The target is a regulatory helix-turn-helix protein of the LysR family, from Pseudomonadota.

Target sequence: MDRPDAMTVLLAAVDNGSLSAASRQLSIPLVTVSRRVSELEEHLKIRLLLRGNRKLVLTDAGRAYVAACRRIMVDIAEAGVDPCI

Starting minibinder: NSSEEEEEKLEILFRIIKDLIESLIEIIRRMIIRYMERKEKGGDEPSPEELMRKIREIIRRFYKTVLELMELFMQNQ

Computed backbone of the complex, before any changes:
Amino acid sequence: MDRPDAMTVLLAAVDNGSLSAASRQLSIPLVTVSRRVSELEEHLKIRLLLRGNRKLVLTDAGRAYVAACRRIMVDIAEAGVDPCI
Amino acid sequence: NSSEEEEEKLEILFRIIKDLIESLIEIIRRMIIRYMERKEKGGDEPSPEELMRKIREIIRRFYKTVLELMELFMQNQ
Repeated sequence: MDRPDAMTVLLAAVDNGSLSAASRQLSIPLVTVSRRVSELEEHLKIRLLLRGNRKLVLTDAGRAYVAACRRIMVDIAEAGVDPCI
Repeated sequence: NSSEEEEEKLEILFRIIKDLIESLIEIIRRMIIRYMERKEKGGDEPSPEELMRKIREIIRRFYKTVLELMELFMQNQ
């Protein structure tokens, strides 16, 4: 069970604007997408997303976390490594 | 911007950095394991020295990511 998997799910949700859209793009049930994000927030003890909106909204901490996650994924991709996370 | 709010922000920032370090370590671990598996199957993989150079570069860039995170978090509060 892995922070990289949750990182991928979180980035998909941000890129697509909602947990539902991430669920469709990743072909993962919505309940699984939601649980992965909640488990990440629980592990961090930090709220990353504001809930209940039509659009996905990041908290200040969420924006910072997402920006860092994107940089890490870019650096891995530029190294030419298989992104099987 | 009370001193209590700044301490809370720093604690949140520390938790994020700690999580990113743990995630990076796991990613590197998986990179090494998958490299060794593909090389044993006769894959066309770079030398071990080239893999380690890529890992060092990822770690070096991670440091810059941490600095950018600190700037973003502190300036956008």

All structures and binding effects here are computed, and would need experiments to confirm them.

## Mutant 1: D19→M/S23→T

On the binder's first helix, D19 forms a salt bridge with target R3, hydrogen-bonds to Y65 and touches L44. Binder S23 only grazes target R3 and M7. Swapping in D19→M/S23→T is predicted to leave binding about as good as before, so the starting design stays the parent.

M19 lies against target M1, R3, L40, H43 and L44, and T23 against R3, P4 and M7. The added packing may offset the lost polar bonds.

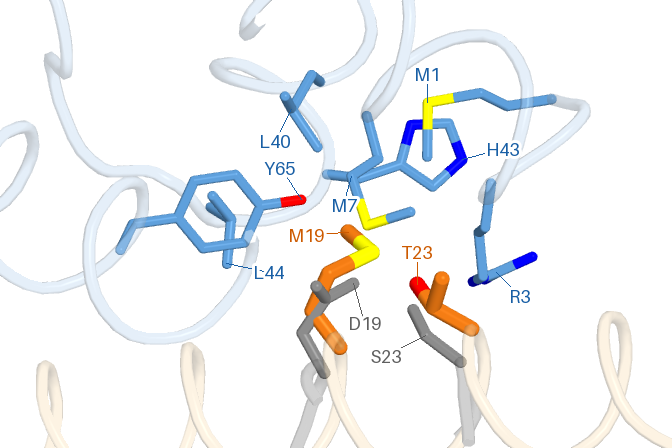
D19→M/S23→T near target R3, M7 and L44, with old side chains gray, new ones orange and target residues blue. In every panel, a dashed line is a polar contact in that particular model; the discussion ignores those that don't recur across predictions.

## Mutant 2: R15→Y/E22→D

Binder R15 rests on target K45 and I46, hydrogen-bonding to the K45 backbone, while binder E22 pairs with target R3. We examine binding for R15→Y/E22→D, and the prediction is a large loss relative to the parent.

No reliable bound structure emerges. Tyrosine may miss the backbone bond, or the shorter aspartate may fall short of R3.

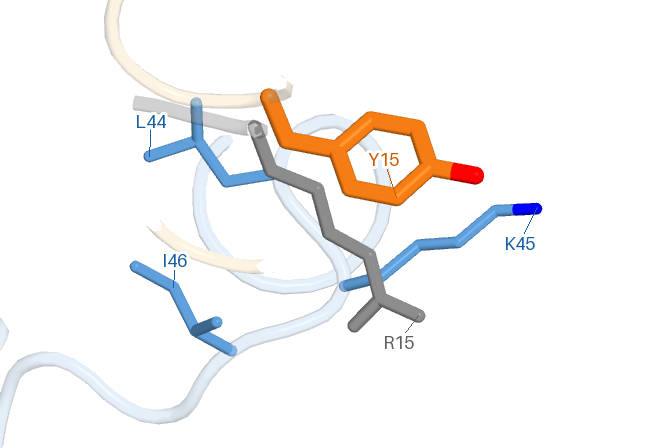
R15→Y beside target L44, K45 and I46.

## Mutant 3: R30→K/R34→M/I58→M/Q77→Y

Binder R30 pairs with target D2 and touches P4 and I85, and R34 brushes target C84. On the second helix, I58 sits against target I76 and A79, while the binder's terminal Q77 has no lasting contact. When these four edits enter the parent, predicted binding declines sharply.

K30 keeps only the salt bridge, and M58 hardly reaches the target. M34 finds target I85 and Y77 finds D60 and A61, but these additions apparently cannot replace the lost packing.

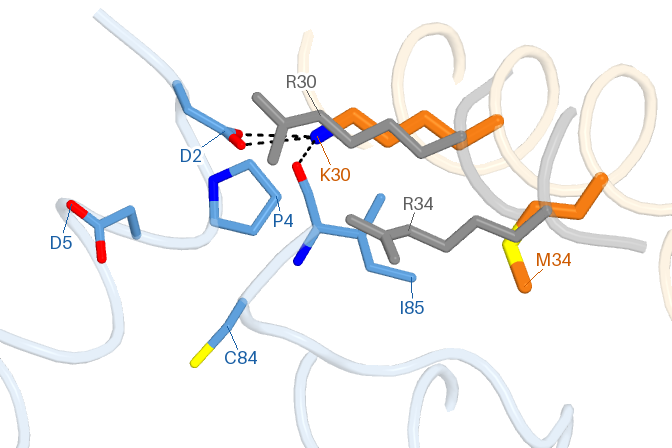
R30→K/R34→M near target D2, P4, C84 and I85.

## Mutant 4: L20→A/R30→I

Binder L20 nestles against target Y65, A68 and I72, and R30 supplies the charge opposite target D2. Consider L20→A/R30→I. Its predicted affinity is far below the parent's.

The binder's placement becomes uncertain. Alanine probably leaves a hydrophobic gap and isoleucine cannot form a salt bridge, so either could be responsible.

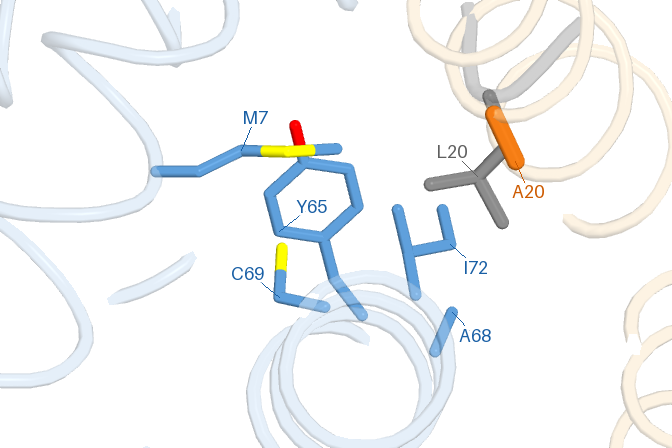
L20→A facing target Y65, A68 and I72.

## Mutant 5: S23→T/K39→V/R56→I/F73→Y

Binder S23 skims target R3 and M7, F73 touches target A64, and K39 and R56 make no sustained target contact. Swapping in all four edits is expected to give a stronger binder, and this becomes the parent.

T23 packs against target R3, P4 and M7, Y73 stays on A64, and V39 and I56 remain out of contact. Binder R34 now hydrogen-bonds to the backbone of target C84. Threonine's extra methyl plausibly improves the fit, but no single edit can take the credit.

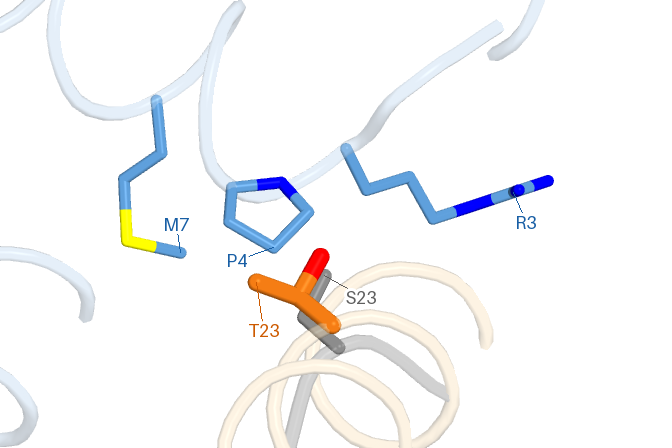
S23→T beside target R3, P4 and M7.

## Mutant 6: R61→K/E68→D

On the binder's second helix, R61 forms salt bridges with target D75 and E78, and E68 with target R71. For R61→K/E68→D, the computed result is a gain in binding, and both edits are carried forward.

K61 touches target D75 and pairs with E78. D68 both pairs with and packs against target R71, which gains a hydrogen bond from binder T65. Shorter side chains of the same charge may let this helix settle more snugly.

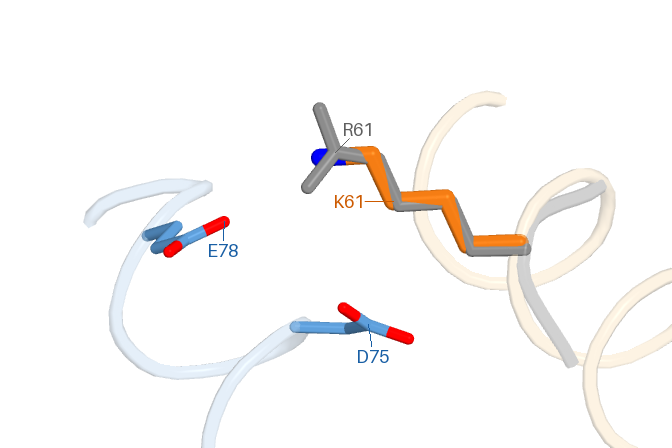
R61→K near target D75 and E78.

## Mutant 7: T23→Q

Binder T23 sits against target R3, P4 and M7. When T23→Q is introduced, modelled binding holds about steady, and we keep the parent.

Q23 retains target M7 and hydrogen-bonds to Y65. Binder R34 gains a salt bridge with target D82, while R30 loses its bridge to D2. It looks like an even trade.

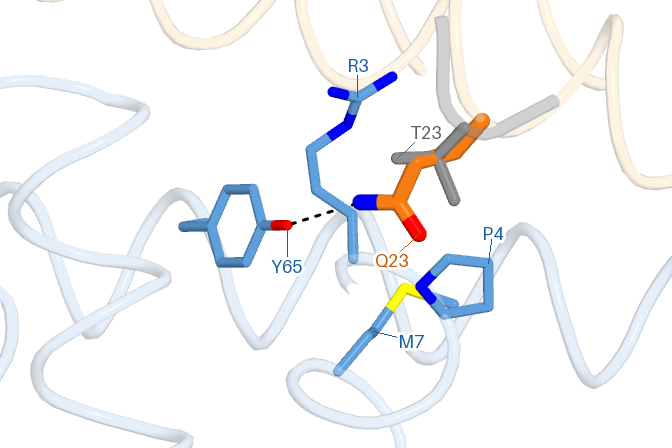
T23→Q among target R3, P4, M7 and Y65.

## Mutant 8: M31→F/T65→W

Binder M31 touches target V81, and binder T65 lies on target A68 and R71, hydrogen-bonding to the latter. Consider M31→F/T65→W. Predicted affinity is greatly lowered.

Both rings keep the old packing partners, but target R71 loses the hydrogen bond and its salt bridge with binder D68. The bulky tryptophan may disrupt this polar cluster, though F31 could contribute too.

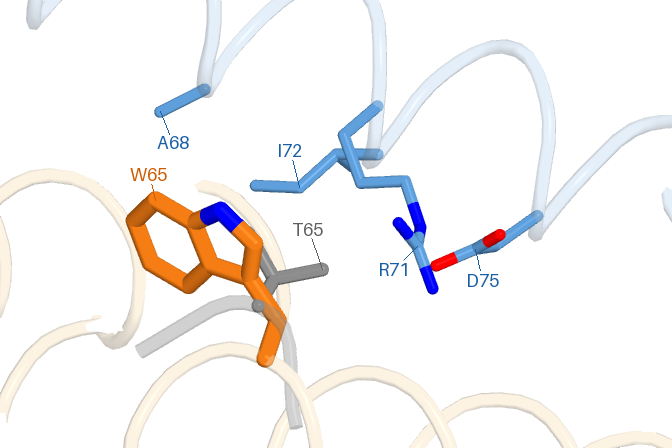
T65→W near target A68, R71, I72 and D75.

## Mutant 9: E57→Y

Binder E57, on the second helix, makes only glancing contact with target A79. Swapping in E57→Y is predicted to give a comparable binder, so the parent stands.

Y57 packs against target A79 and hydrogen-bonds to E78. However, binder K61 loses its bridge to E78 and K54 leaves target V81, which may cancel the benefit.

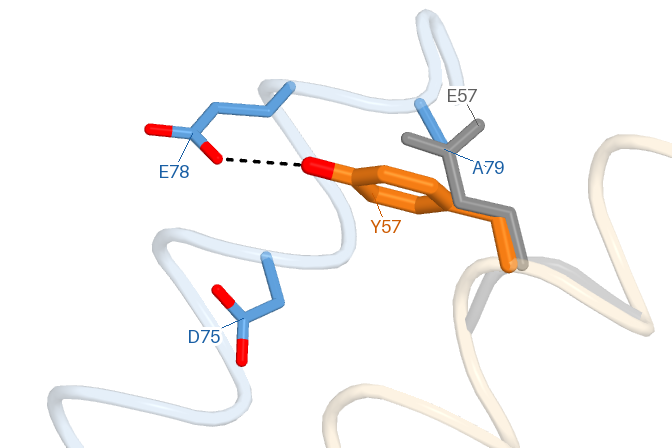
E57→Y beside target D75, E78 and A79.

## Mutant 10: I27→F/L69→F

Binder I27 fits against target P4 and I76, and binder L69 against target A64. With I27→F/L69→F, the computed result is a heavy loss of binding.

F27 additionally reaches target M73 and P83, and F69 reaches A68. Yet binder R15, K54 and Y73 lose touch with target I46, V81 and A64, respectively. The larger rings may gain local contacts by shifting the rest of the interface.

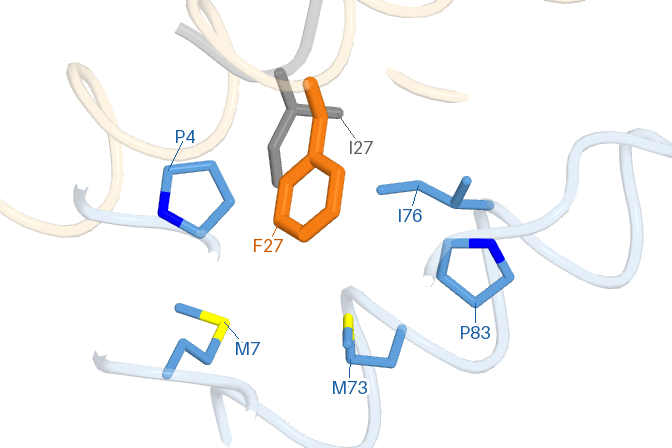
I27→F among target P4, M73, I76 and P83.

## Mutant 11: R15→Y/I16→T/L20→V/E57→L

Binder R15 bonds to the backbone of target K45, I16 and L20 cover target Y65, and E57 grazes target A79. When these four edits go into the parent, predicted binding falls steeply.

Y15 keeps its packing but lacks the hydrogen bond. T16 scarcely meets target Y65, V20 holds only I72, and L57 touches A79. Smaller side chains probably leave the Y65 patch poorly covered, consistent with mutant 4, although neither mutant isolates this effect.

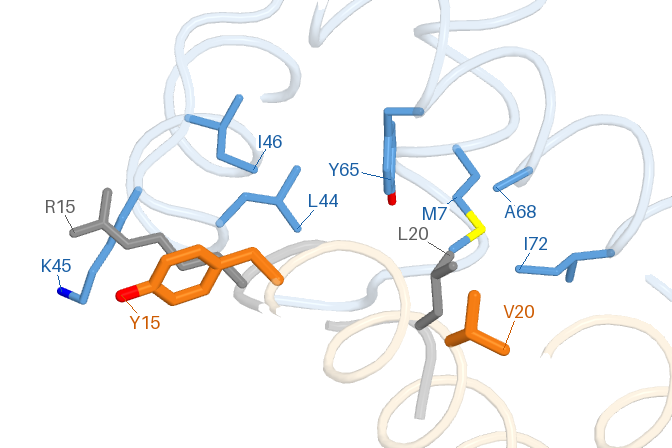
R15→Y/L20→V near target K45, I46, Y65 and I72.

## Mutant 12: K54→F/D68→W

Binder K54 leans on target V81, and binder D68 pairs with target R71. Consider K54→F/D68→W. Against the parent, modelled affinity is much lower.

F54 finds no stable partner. W68 touches target A67 and R71 but cannot form the salt bridge, and binder T65 loses its bond to R71. As in mutant 8, undoing that cluster is a likely cost.

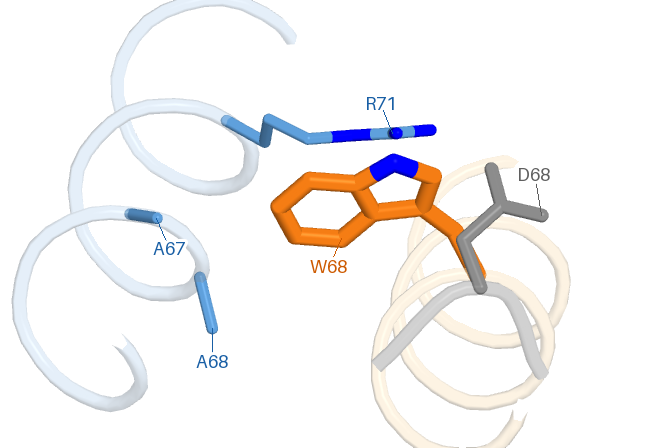
D68→W beside target A67, A68 and R71.

## Mutant 13: E26→Q/R30→W/K61→W/L69→F

Binder E26 and R30 touch target P4, with R30 also bridging to D2 and D5. Binder K61 pairs with target E78, and L69 touches target A64. Swapping in these four edits is expected to leave a far weaker binder.

There is no dependable complex to inspect. Replacing positive charges that face acids with large rings is a plausible cause.

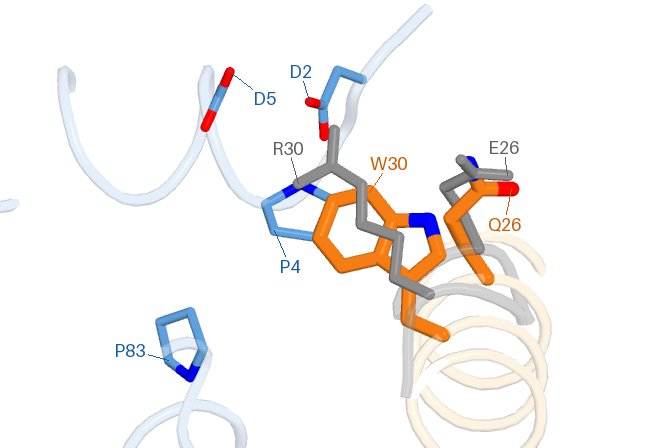
R30→W/E26→Q near target D2, P4 and D5.

## Mutant 14: K54→H/I58→V

On the second helix, binder K54 contacts target V81, and I58 contacts target I76 and A79. We examine K54→H/I58→V, and the prediction is a major loss of binding.

Both replacements merely brush target A79, and binder T65 loses its bond to target R71. The shorter side chains seem unable to reach this hydrophobic patch.

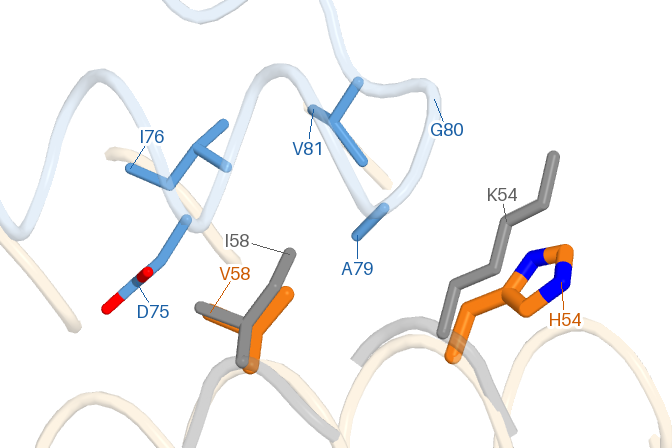
I58→V/K54→H facing target I76, A79 and V81.

## Mutant 15: K61→Y

Binder K61 lies along target D75 and forms a salt bridge with E78. When this lone edit is introduced, computed binding declines severely.

Y61 still touches target D75, but the bridge is gone, and binder L20 and K54 slip off target Y65 and V81. Mutant 9 lost the same bridge without a net cost, so the missing charge beside these acids, or the ring's bulk, may matter more than that particular bond.

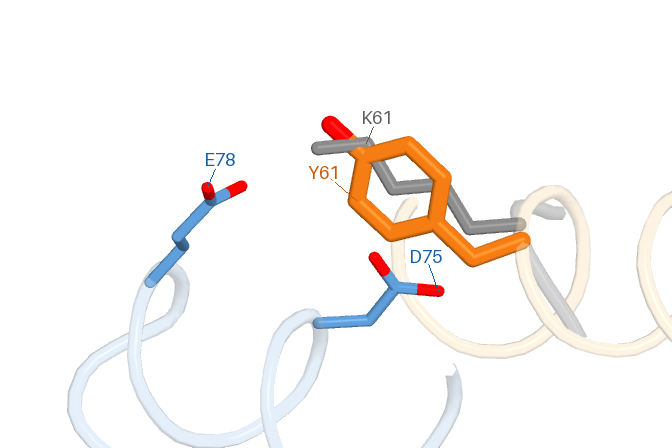
K61→Y near target D75 and E78.

## Mutant 16: D19→M

Binder D19 still pairs with target R3, touches L44 and hydrogen-bonds to Y65. Consider D19→M alone. Predicted affinity is raised, and this is our new parent.

M19 spreads across target M1, R3, L40, H43 and L44, while binder R15, I16 and M31 pick up target L44, A61 and I76, respectively. A flexible nonpolar chain probably suits this largely hydrophobic site better than a charge that must shed water. The same M19 and T23 pairing was neutral in mutant 1, so the gain may depend on the other inherited edits; the contacts do not show how.

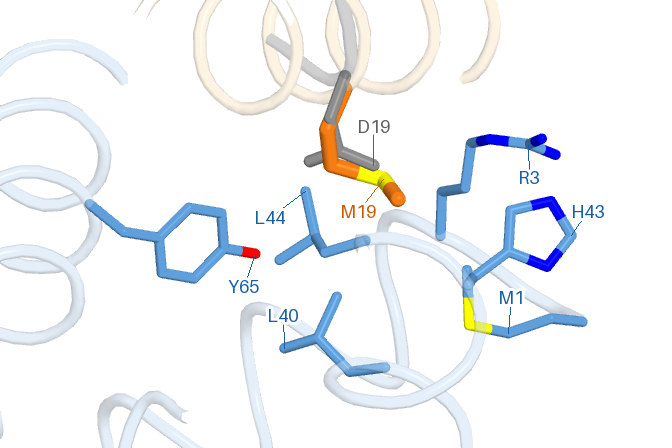
D19→M among target M1, R3, L40, H43, L44 and Y65.

## Mutant 17: T65→L

Binder T65 packs against target A68 and R71 and hydrogen-bonds to R71. Swapping in T65→L is predicted to give a weaker binder.

L65 keeps the packing but has no hydroxyl for the bond, and binder L69 leaves target A64. Together with mutant 8, this suggests a preference for a small polar side chain here.

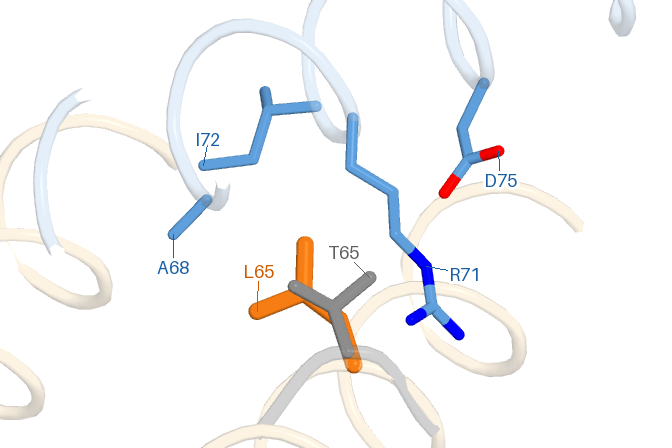
T65→L near target A68, R71, I72 and D75.

## Mutant 18: M19→N

Binder M19 covers the target patch around L40, H43 and L44. For M19→N, the modelled result is a loss of binding relative to the parent.

N19 touches target L44 and hydrogen-bonds to Y65, much as aspartate did, but gives up M1, R3, L40 and H43. Simply removing the charge therefore seems insufficient, and methionine's nonpolar reach probably matters.

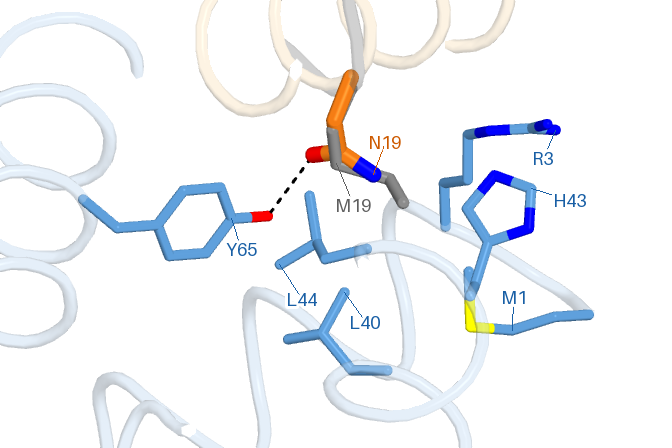
M19→N among target R3, L40, H43, L44 and Y65.

## What the target wants

The best design is mutant 16, which carries D19→M/S23→T/K39→V/R56→I/R61→K/E68→D/F73→Y. It has a confidently modelled interface and is predicted to bind far better than the starting design.

Final sequence: NSSEEEEEKLEILFRIIKMLIETLIEIIRRMIIRYMERVEKGGDEPSPEELMRKIIEIIRKFYKTVLDLMELYMQNQ

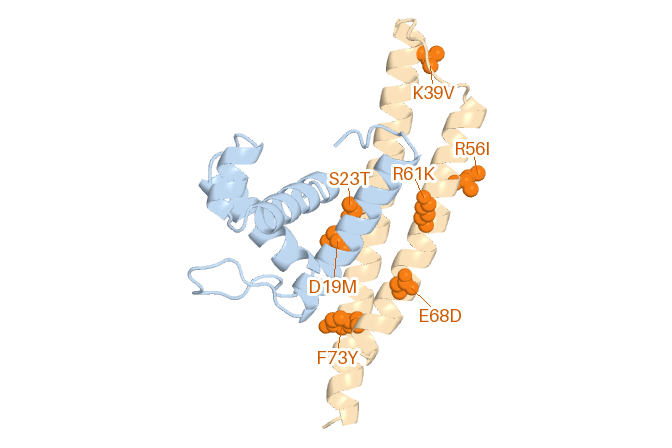
The final complex, with the target pale blue, the binder pale orange and side chains that differ from the start as orange spheres.

The predictions favor well-fitted aliphatic side chains along the binder's two helices: M19 over target L40 and L44, I16 and L20 over Y65, I27 and I58 against I76, and L69 against A64. Binder position 23 accepts threonine or glutamine beside target M7.

Around these, they favor matched polar partners: binder R15 at the target's K45 backbone, E22 at R3, R30 at D2, K61 beside D75 and E78, and the small T65 and D68 at R71. The clearest single-edit evidence supports methionine at 19, lysine over tyrosine at 61 and threonine over leucine at 65; the rest comes mainly from contacts and combined edits.

The predictions argue against shrinking the hydrophobic anchors, removing the charges at binder positions 30, 61 and 68, or putting large rings where smaller residues already fit. Tyrosine is tolerated at the binder's lightly engaged position 57 and in place of F73, but extra contacts alone do not ensure better predicted binding.